Designing an antibody Fv against Parvularcula TonB

This site on TonB from Parvularcula posed a problem of mixed chemistry. A loop rich in small hydrophobic residues and prolines led into a stretch of interspersed acids and bases, with the end of the target chain nearby. A binder had to cover greasy surface while accommodating both signs of charge. All structures and changes in binding described here were computed, and none was measured.

Target sequence: MISTKKSARASIPAALAAVFLGSVGSSFAMAQEPALVKAVPPEYPRAAERRDLEGEVIVSIVVGDDGSVSSATVVSATPPGIFDTAATRAVQRWKFEPGKPATLTKKIQFKLTG

Starting Fv: VH: QVQLQESGPGLVKPSETLSLTCTVSGGSISSRRKFWGWIRQPPGKGLEWIGSIYTNGSTEYNPSLKSRVTISVDTSKNQFSLKMNSMTAADTAVYYCARIKRDQEKDDSSPRHVFLDYWGQGTLVTVSS VL: QSALTQPPSVSGAPGQRVAISCTGSSANGGLSYNVHWYQQLPRTAPKLLIYGNKNRPSGVPDRFSGSQSGTSASLVITGLQPEDEADYFCQSTNFLGGYHVFGTGTKVTVL

Folding the sequences together gives this model.
Amino acid sequence: MISTKKSARASIPAALAAVFLGSVGSSFAMAQEPALVKAVPPEYPRAAERRDLEGEVIVSIVVGDDGSVSSATVVSATPPGIFDTAATRAVQRWKFEPGKPATLTKKIQFKLTG
Amino acid sequence: QVQLQESGPGLVKPSETLSLTCTVSGGSISSRRKFWGWIRQPPGKGLEWIGSIYTNGSTEYNPSLKSRVTISVDTSKNQFSLKMNSMTAADTAVYYCARIKRDQEKDDSSPRHVFLDYWGQGTLVTVSS
Amino acid sequence: QSALTQPPSVSGAPGQRVAISCTGSSANGGLSYNVHWYQQLPRTAPKLLIYGNKNRPSGVPDRFSGSQSGTSASLVITGLQPEDEADYFCQSTNFLGGYHVFGTGTKVTVL
């Protein structure tokens, strides 16, 4: 009778450790957005102000390694064609935290009281 | 010269609605680039902006108060009003109305100037049973 | 806390210079660097003192001046007089959210 004994202990803790690795990776990926350091306000379009129009523009922003905006593209505008240029012109002058290049989106609101 | 005067009850019971009116004289509530605001000051404390309205009905509210505040305008009476629901003792304050001026539209190198150039005298509102 | 930070009090003798700081957190939430100042004499409503950092409305003495640098603004009173004893509030605007914020207030005492 030959009894080859495998220790059954400690094997279960190793299986528990494997379960945690997948969750941690996902959380870290979402924390990479650079901080906005300087925000230049948009110029309110004079024609829109005369018509008492308000609106919003969603802008896709490419942030370079130095924290400057390398591109600003309108994703959507409500109403279309009224606030688009004012939003992108302002965003082009924004500054972000350097060293965290990224593509992100921002909603720019145009309010007459603000 | 523009003048503003608050009117309304000085005493409000807990959970009830505050209703105040501001009467504007010496100018039109419909003036362009003029907005109409409510501000409060608890006794011995600082100033808190409640909200503002433009003559076209467009409003903006302090995010911390937005769920219980309504501001309206009556251009025929040259008046604007505040309603604040669910009053508590923490809402005891002097309530001011003010004119908000939007300035420097021609210079886009800095943010627009939005400031309060005329204030009412204020009215004390006490919340007590 | 959404208020602009001011010292609770400053004091000076008649004829002296006092300065009041007004500090915002940062521009990351859209807070404007343009600052306005209000004087509140005892038991009265606030009155506009300075707008757009440095501009005096008609009737405000030139001993009141304002300036701005970075995220901080300053109100200076030179030649301090007994009637300058009041509370002083700064105010700015969050242009992304469209709401206004006041400073915590500064009591000026004339000794």

Numbering runs sequentially along each chain. Each design was compared with the parent sequence, meaning the best one up to that point.

The first design, heavy-chain F35Y+Y54S+E105D, was in a word better, by prediction, and became the parent sequence. Tyr35 in CDR-H1 lay against target Leu112 and Thr113, as phenylalanine had. Ser54 gave up the tyrosine's packing on target Asp52 and Leu112, and Asp105 lost a faint contact with target Arg46. As the pose shifted, heavy-chain Ser52 gained a hydrogen bond to target Thr113, and heavy-chain Asp108 no longer crowded the like-charged target Glu43. The benefit may have come from this repositioning.

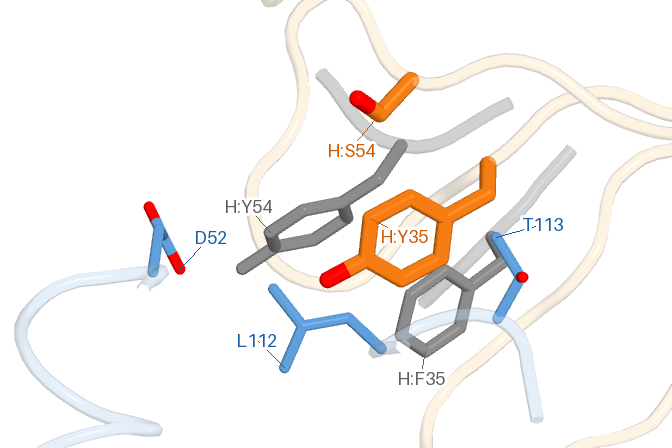
Heavy-chain F35Y+Y54S near target Asp52, Leu112 and Thr113, with old side chains gray, new ones orange and target residues blue. Dashes in these pictures mark polar contacts in a single prediction; the text counts only contacts that most of the models share.

Heavy-chain T55S+R112I with light-chain G29F weakened predicted binding. In CDR-H3, Arg112 had formed a salt bridge with target Glu49 despite lying near target Arg46. Isoleucine kept the packing on Glu49 but could not pair with its charge, a plausible cost. Heavy-chain position 55 made no steady contact either way, and light-chain Phe29 lost the glycine's slight touch on target Leu36.

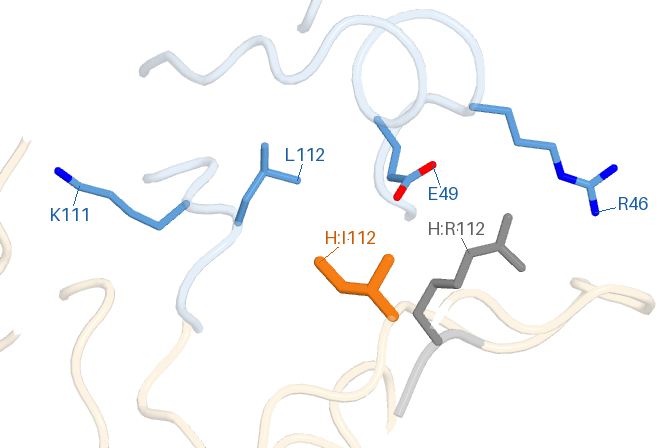
Heavy-chain R112I with target Arg46, Glu49, Lys111 and Leu112.

Next came heavy-chain R33Y+S110V with light-chain S26L, which improved predicted binding and was carried forward. Three residues with little or no contact gave way to side chains that packed: heavy-chain Tyr33 on target Glu49, heavy-chain Val110 on target Glu43, and Leu26 of CDR-L1 on target Val37 and Lys38. Even charged residues have hydrocarbon stems, and covering these probably helped, though no edit was tested alone.

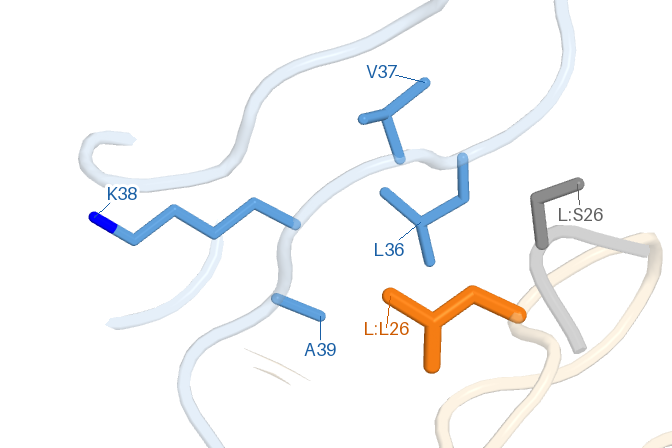
Light-chain S26L by target Leu36, Val37, Lys38 and Ala39, with the old binder laid onto the new pose.

The variant with heavy-chain V114P and light-chain L26S+G98N was predicted to bind far less tightly than the parent sequence. Light-chain Ser26 only grazed the loop that leucine had packed against, and Asn98 found no steady partner. Heavy-chain Pro114 rested on target Gly114, whereas valine had covered Thr113. The pose moved, and heavy-chain Arg102 lost its hold on target Tyr44 and the Leu112 backbone, suggesting that the damage spread beyond the edited positions.

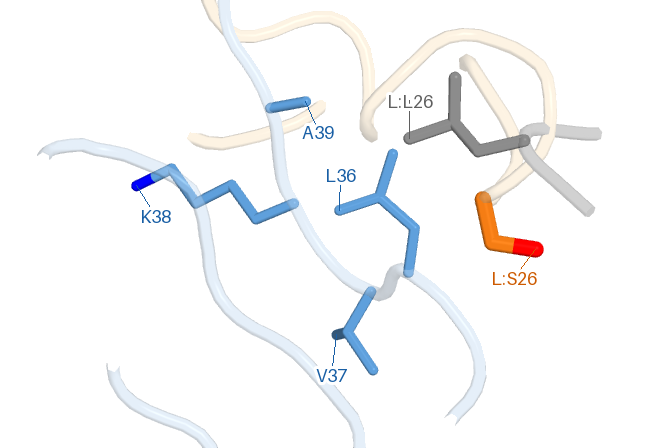
Light-chain L26S with target Leu36, Val37, Lys38 and Ala39.

As for heavy-chain Y35W with light-chain Y33M+H100N, the modelled binding was looser. Heavy-chain Trp35 still packed on target Leu112 and Thr113, and light-chain Asn100 preserved the histidine's hydrogen bond to the Thr113 backbone. Light-chain Met33 lost the tyrosine's glancing contacts with target Val37 to Ala39, while Leu26 of the same chain came off Lys38. These small changes did not clearly explain the result.

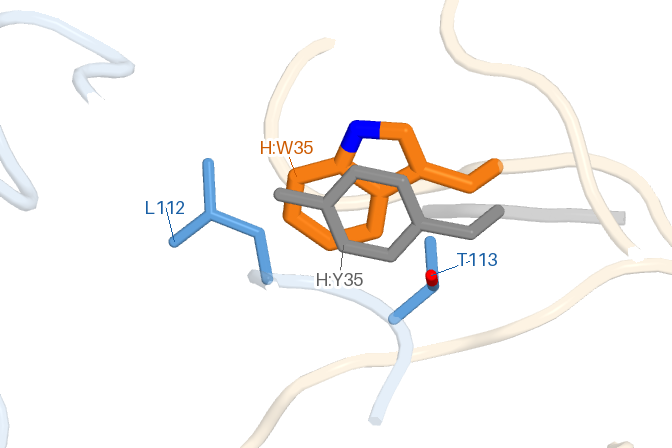
Heavy-chain Y35W beside target Leu112 and Thr113.

Heavy-chain S54D+S58T+T59L, all in CDR-H2, could be summed up as much worse in predicted binding. Ser58 had hydrogen-bonded to target Glu54, and Thr59 had made a backbone hydrogen bond to target Lys111. Their replacements merely brushed those partners, and Asp54 made no steady contact. Threonine kept a hydroxyl, so its extra methyl or the shifted pose may have spoiled the geometry.

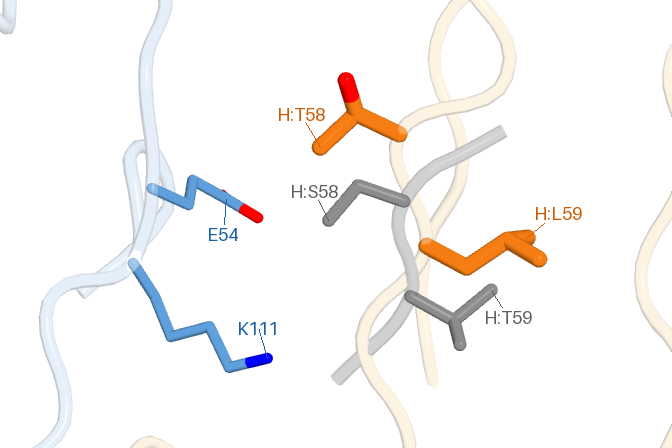
Heavy-chain S58T+T59L near target Glu54 and Lys111.

Heavy-chain R32H+R112G with light-chain G98R made the Fv bind far worse in the model. Heavy-chain Arg32 had bonded to the target Arg50 backbone and formed a salt bridge with Asp52, whereas histidine only packed on Arg50. Heavy-chain Gly112 traded the bridge to target Glu49 for a backbone hydrogen bond to Glu43. Light-chain Arg98 gained a hydrogen bond to target Gln109, apparently too little to offset the lost charge pairs and altered pose.

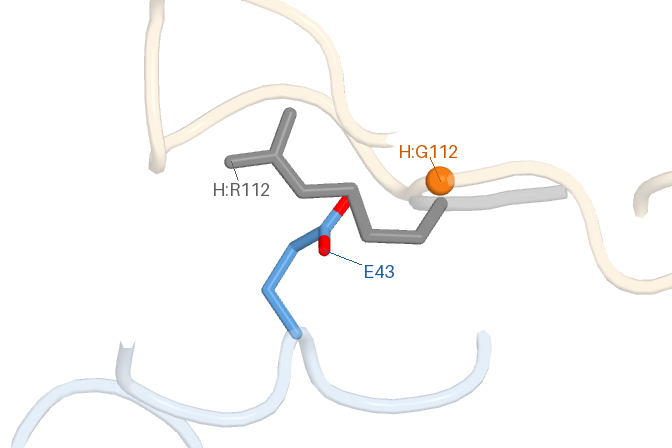
Heavy-chain R112G beside target Glu43, with the old binder laid onto the new pose.

Another design combined heavy-chain R32N+Y33S+S52T, which sharply reduced predicted binding. The shorter Asn32 and Ser33 lost all steady contact, releasing target Glu49, Arg50 and Asp52 from this part of CDR-H1. Thr52 packed on target Thr113 without the serine's hydrogen bond. Long side chains seemed necessary to reach the charged patch from positions 32 and 33.

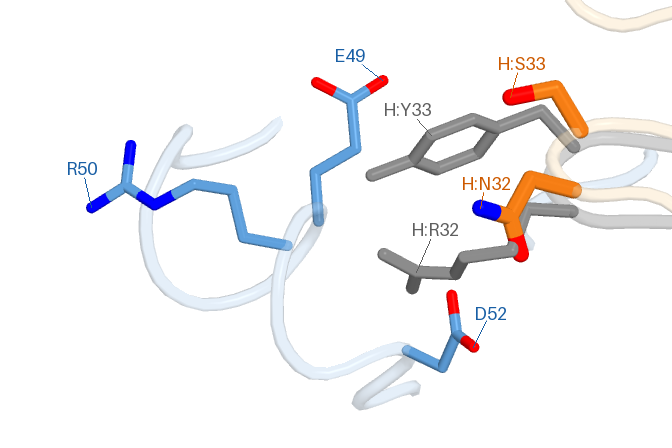
Heavy-chain R32N+Y33S with target Glu49, Arg50 and Asp52.

The light-chain T93W+G98N variant was predicted to bind more tightly and became the parent sequence. In CDR-L3, Trp93 packed on target Gly114 as threonine had, but with a broader side chain. Asn98 packed on target Gln109 and hydrogen-bonded to it, where glycine had scarcely reached. Heavy-chain Glu60 gained a salt bridge with target Lys111, although several hydrogen bonds elsewhere disappeared, including that of heavy-chain Ser52. Asn98 had made no steady contact alongside heavy-chain V114P and light-chain L26S, so its pairing apparently depended on the surrounding pose.

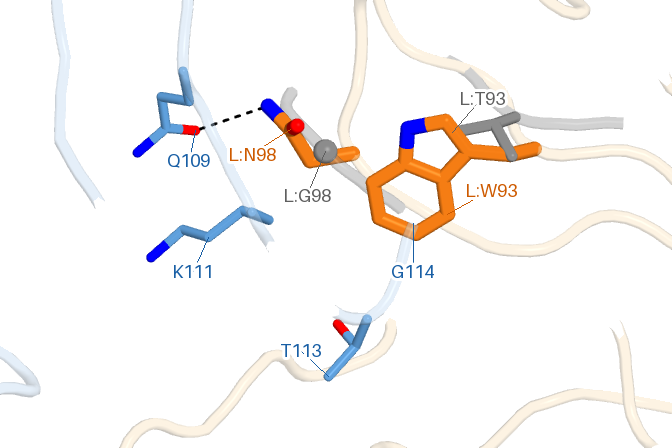
Light-chain T93W+G98N with target Gln109, Lys111, Thr113 and Gly114.

With heavy-chain Y35F+G57L+T59F, predicted binding stayed about level, and the parent sequence was kept. Phe35 covered target Leu112 and Thr113 as tyrosine had, suggesting that the hydroxyl was dispensable. Leu57 made no steady contact, and Phe59, like the threonine, only skimmed target Lys111. The added bulk found little to cover.

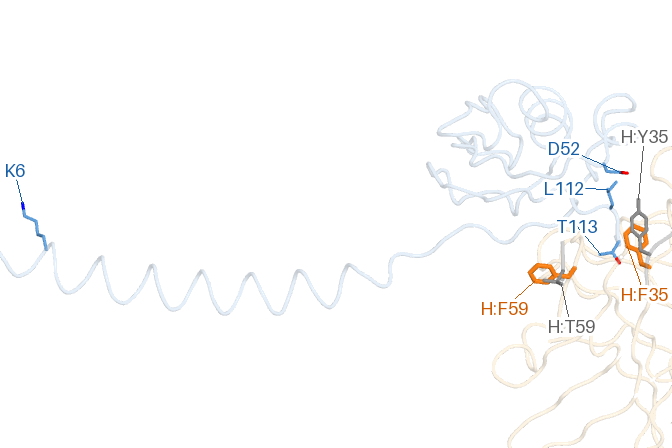
Heavy-chain Y35F+T59F with target Lys6, Asp52, Leu112 and Thr113.

Heavy-chain S58A+I100V with light-chain F95R came out far worse in the prediction, which could not place the Fv reliably. New contacts therefore could not be read. In the parent sequence, light-chain Phe95 had covered target Ala39, Val40, Pro41 and Pro42, a nonpolar surface poorly suited to arginine. Heavy-chain Ala58 also lacked the hydroxyl that had bonded to target Glu54, while heavy-chain Ile100 had made only slight contact with target Thr113.

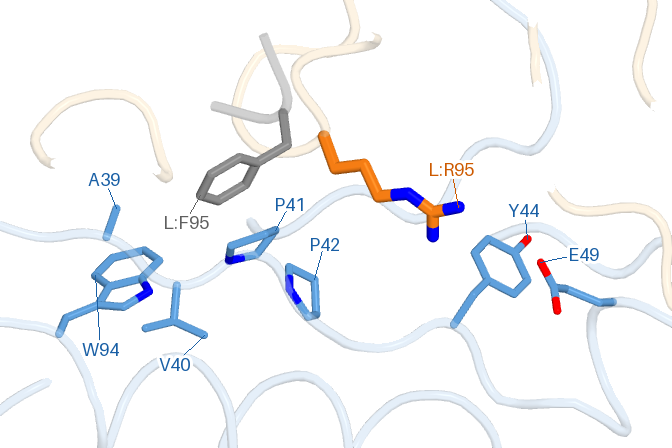
Light-chain F95R with target Ala39 to Pro42, Tyr44, Glu49 and Trp94.

Heavy-chain V114I with light-chain L26V+F95D greatly weakened modelled binding. Of the phenylalanine's partners, light-chain Asp95 kept only target Pro41. Light-chain Val26 just reached target Val37, where leucine had spanned Leu36 to Ala39. Heavy-chain Ile114 kept target Gly114 but lost Thr113 as the pose moved. Both signs of charge at position 95 had now accompanied large losses, consistent with a need for hydrophobic cover.

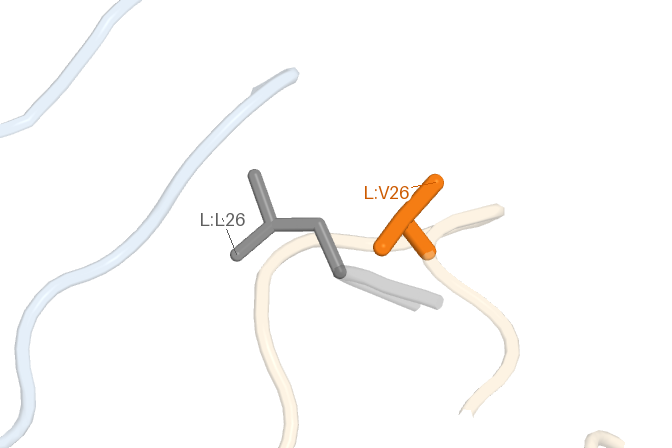
Light-chain L26V, with the old binder laid onto the new pose and no target residue close enough to draw.

The variant with heavy-chain Q104S and light-chain L26S+W93T was expected to bind much less tightly. Light-chain Ser26 retained only a faint contact with target Ala35, and Thr93 left target Gly114 and grazed Pro41. Heavy-chain Ser104 lost a marginal contact with target Glu49. The pose shifted, again pulling heavy-chain Arg102 off target Tyr44 and the Leu112 backbone. The larger light-chain side chains had probably helped hold the Fv in place.

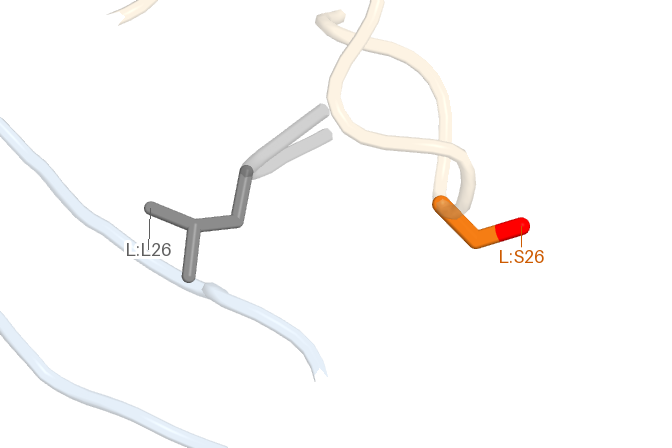
Light-chain L26S, with the old binder laid onto the new pose and no target residue near enough to show.

For heavy-chain S54A+I100V+R112K, the prediction was looser binding. Position 54 still made no steady contact, and position 100 still only brushed target Thr113. Lys112 stayed near the like-charged target Arg46 but lost the arginine's packing and its salt bridge with target Glu49. Positive charge alone seemed insufficient, perhaps because the reach and breadth of the guanidinium group mattered.

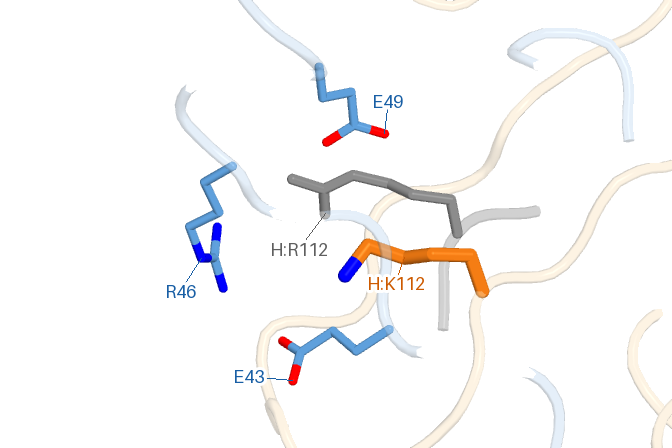
Heavy-chain R112K with target Glu43, Arg46 and Glu49.

The best design overall carried heavy-chain R33Y+F35Y+Y54S+E105D+S110V and light-chain S26L+T93W+G98N. It was predicted to bind far better than the starting Fv, with a confidently modelled interface.

Final Fv: VH: QVQLQESGPGLVKPSETLSLTCTVSGGSISSRYKYWGWIRQPPGKGLEWIGSISTNGSTEYNPSLKSRVTISVDTSKNQFSLKMNSMTAADTAVYYCARIKRDQDKDDSVPRHVFLDYWGQGTLVTVSS VL: QSALTQPPSVSGAPGQRVAISCTGSLANGGLSYNVHWYQQLPRTAPKLLIYGNKNRPSGVPDRFSGSQSGTSASLVITGLQPEDEADYFCQSWNFLGNYHVFGTGTKVTVL

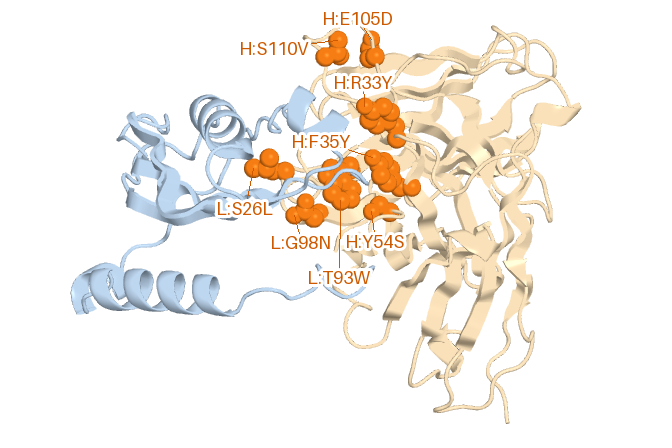
The final complex, with the target pale blue, the binder pale orange and side chains that differ from the start as orange spheres.

The predictions favored hydrophobic cover over target Leu36 to Pro42, supplied by light-chain Leu26 and Phe95, with Leu96 reaching target Leu36 and Trp94. At the charged patch they favored long heavy-chain side chains: Arg32 at the target Arg50 backbone, and Tyr33, Arg102 and Arg112 around target Glu49. Heavy-chain Asp108 paired with target Arg46, Glu60 with Lys111, and the small hydroxyl-bearing Ser58 with Glu54. The target's chain end suited tyrosine or phenylalanine at heavy-chain 35, valine at heavy-chain 114 and tryptophan at light-chain 93, with light-chain Asn98 bonding to target Gln109.

Because edits came in groups, these preferences remained inferences. The predictions argued against charge at light-chain 95, smaller residues at light-chain 26, and replacing heavy-chain Arg32, Ser58 or Arg112, even with close relatives.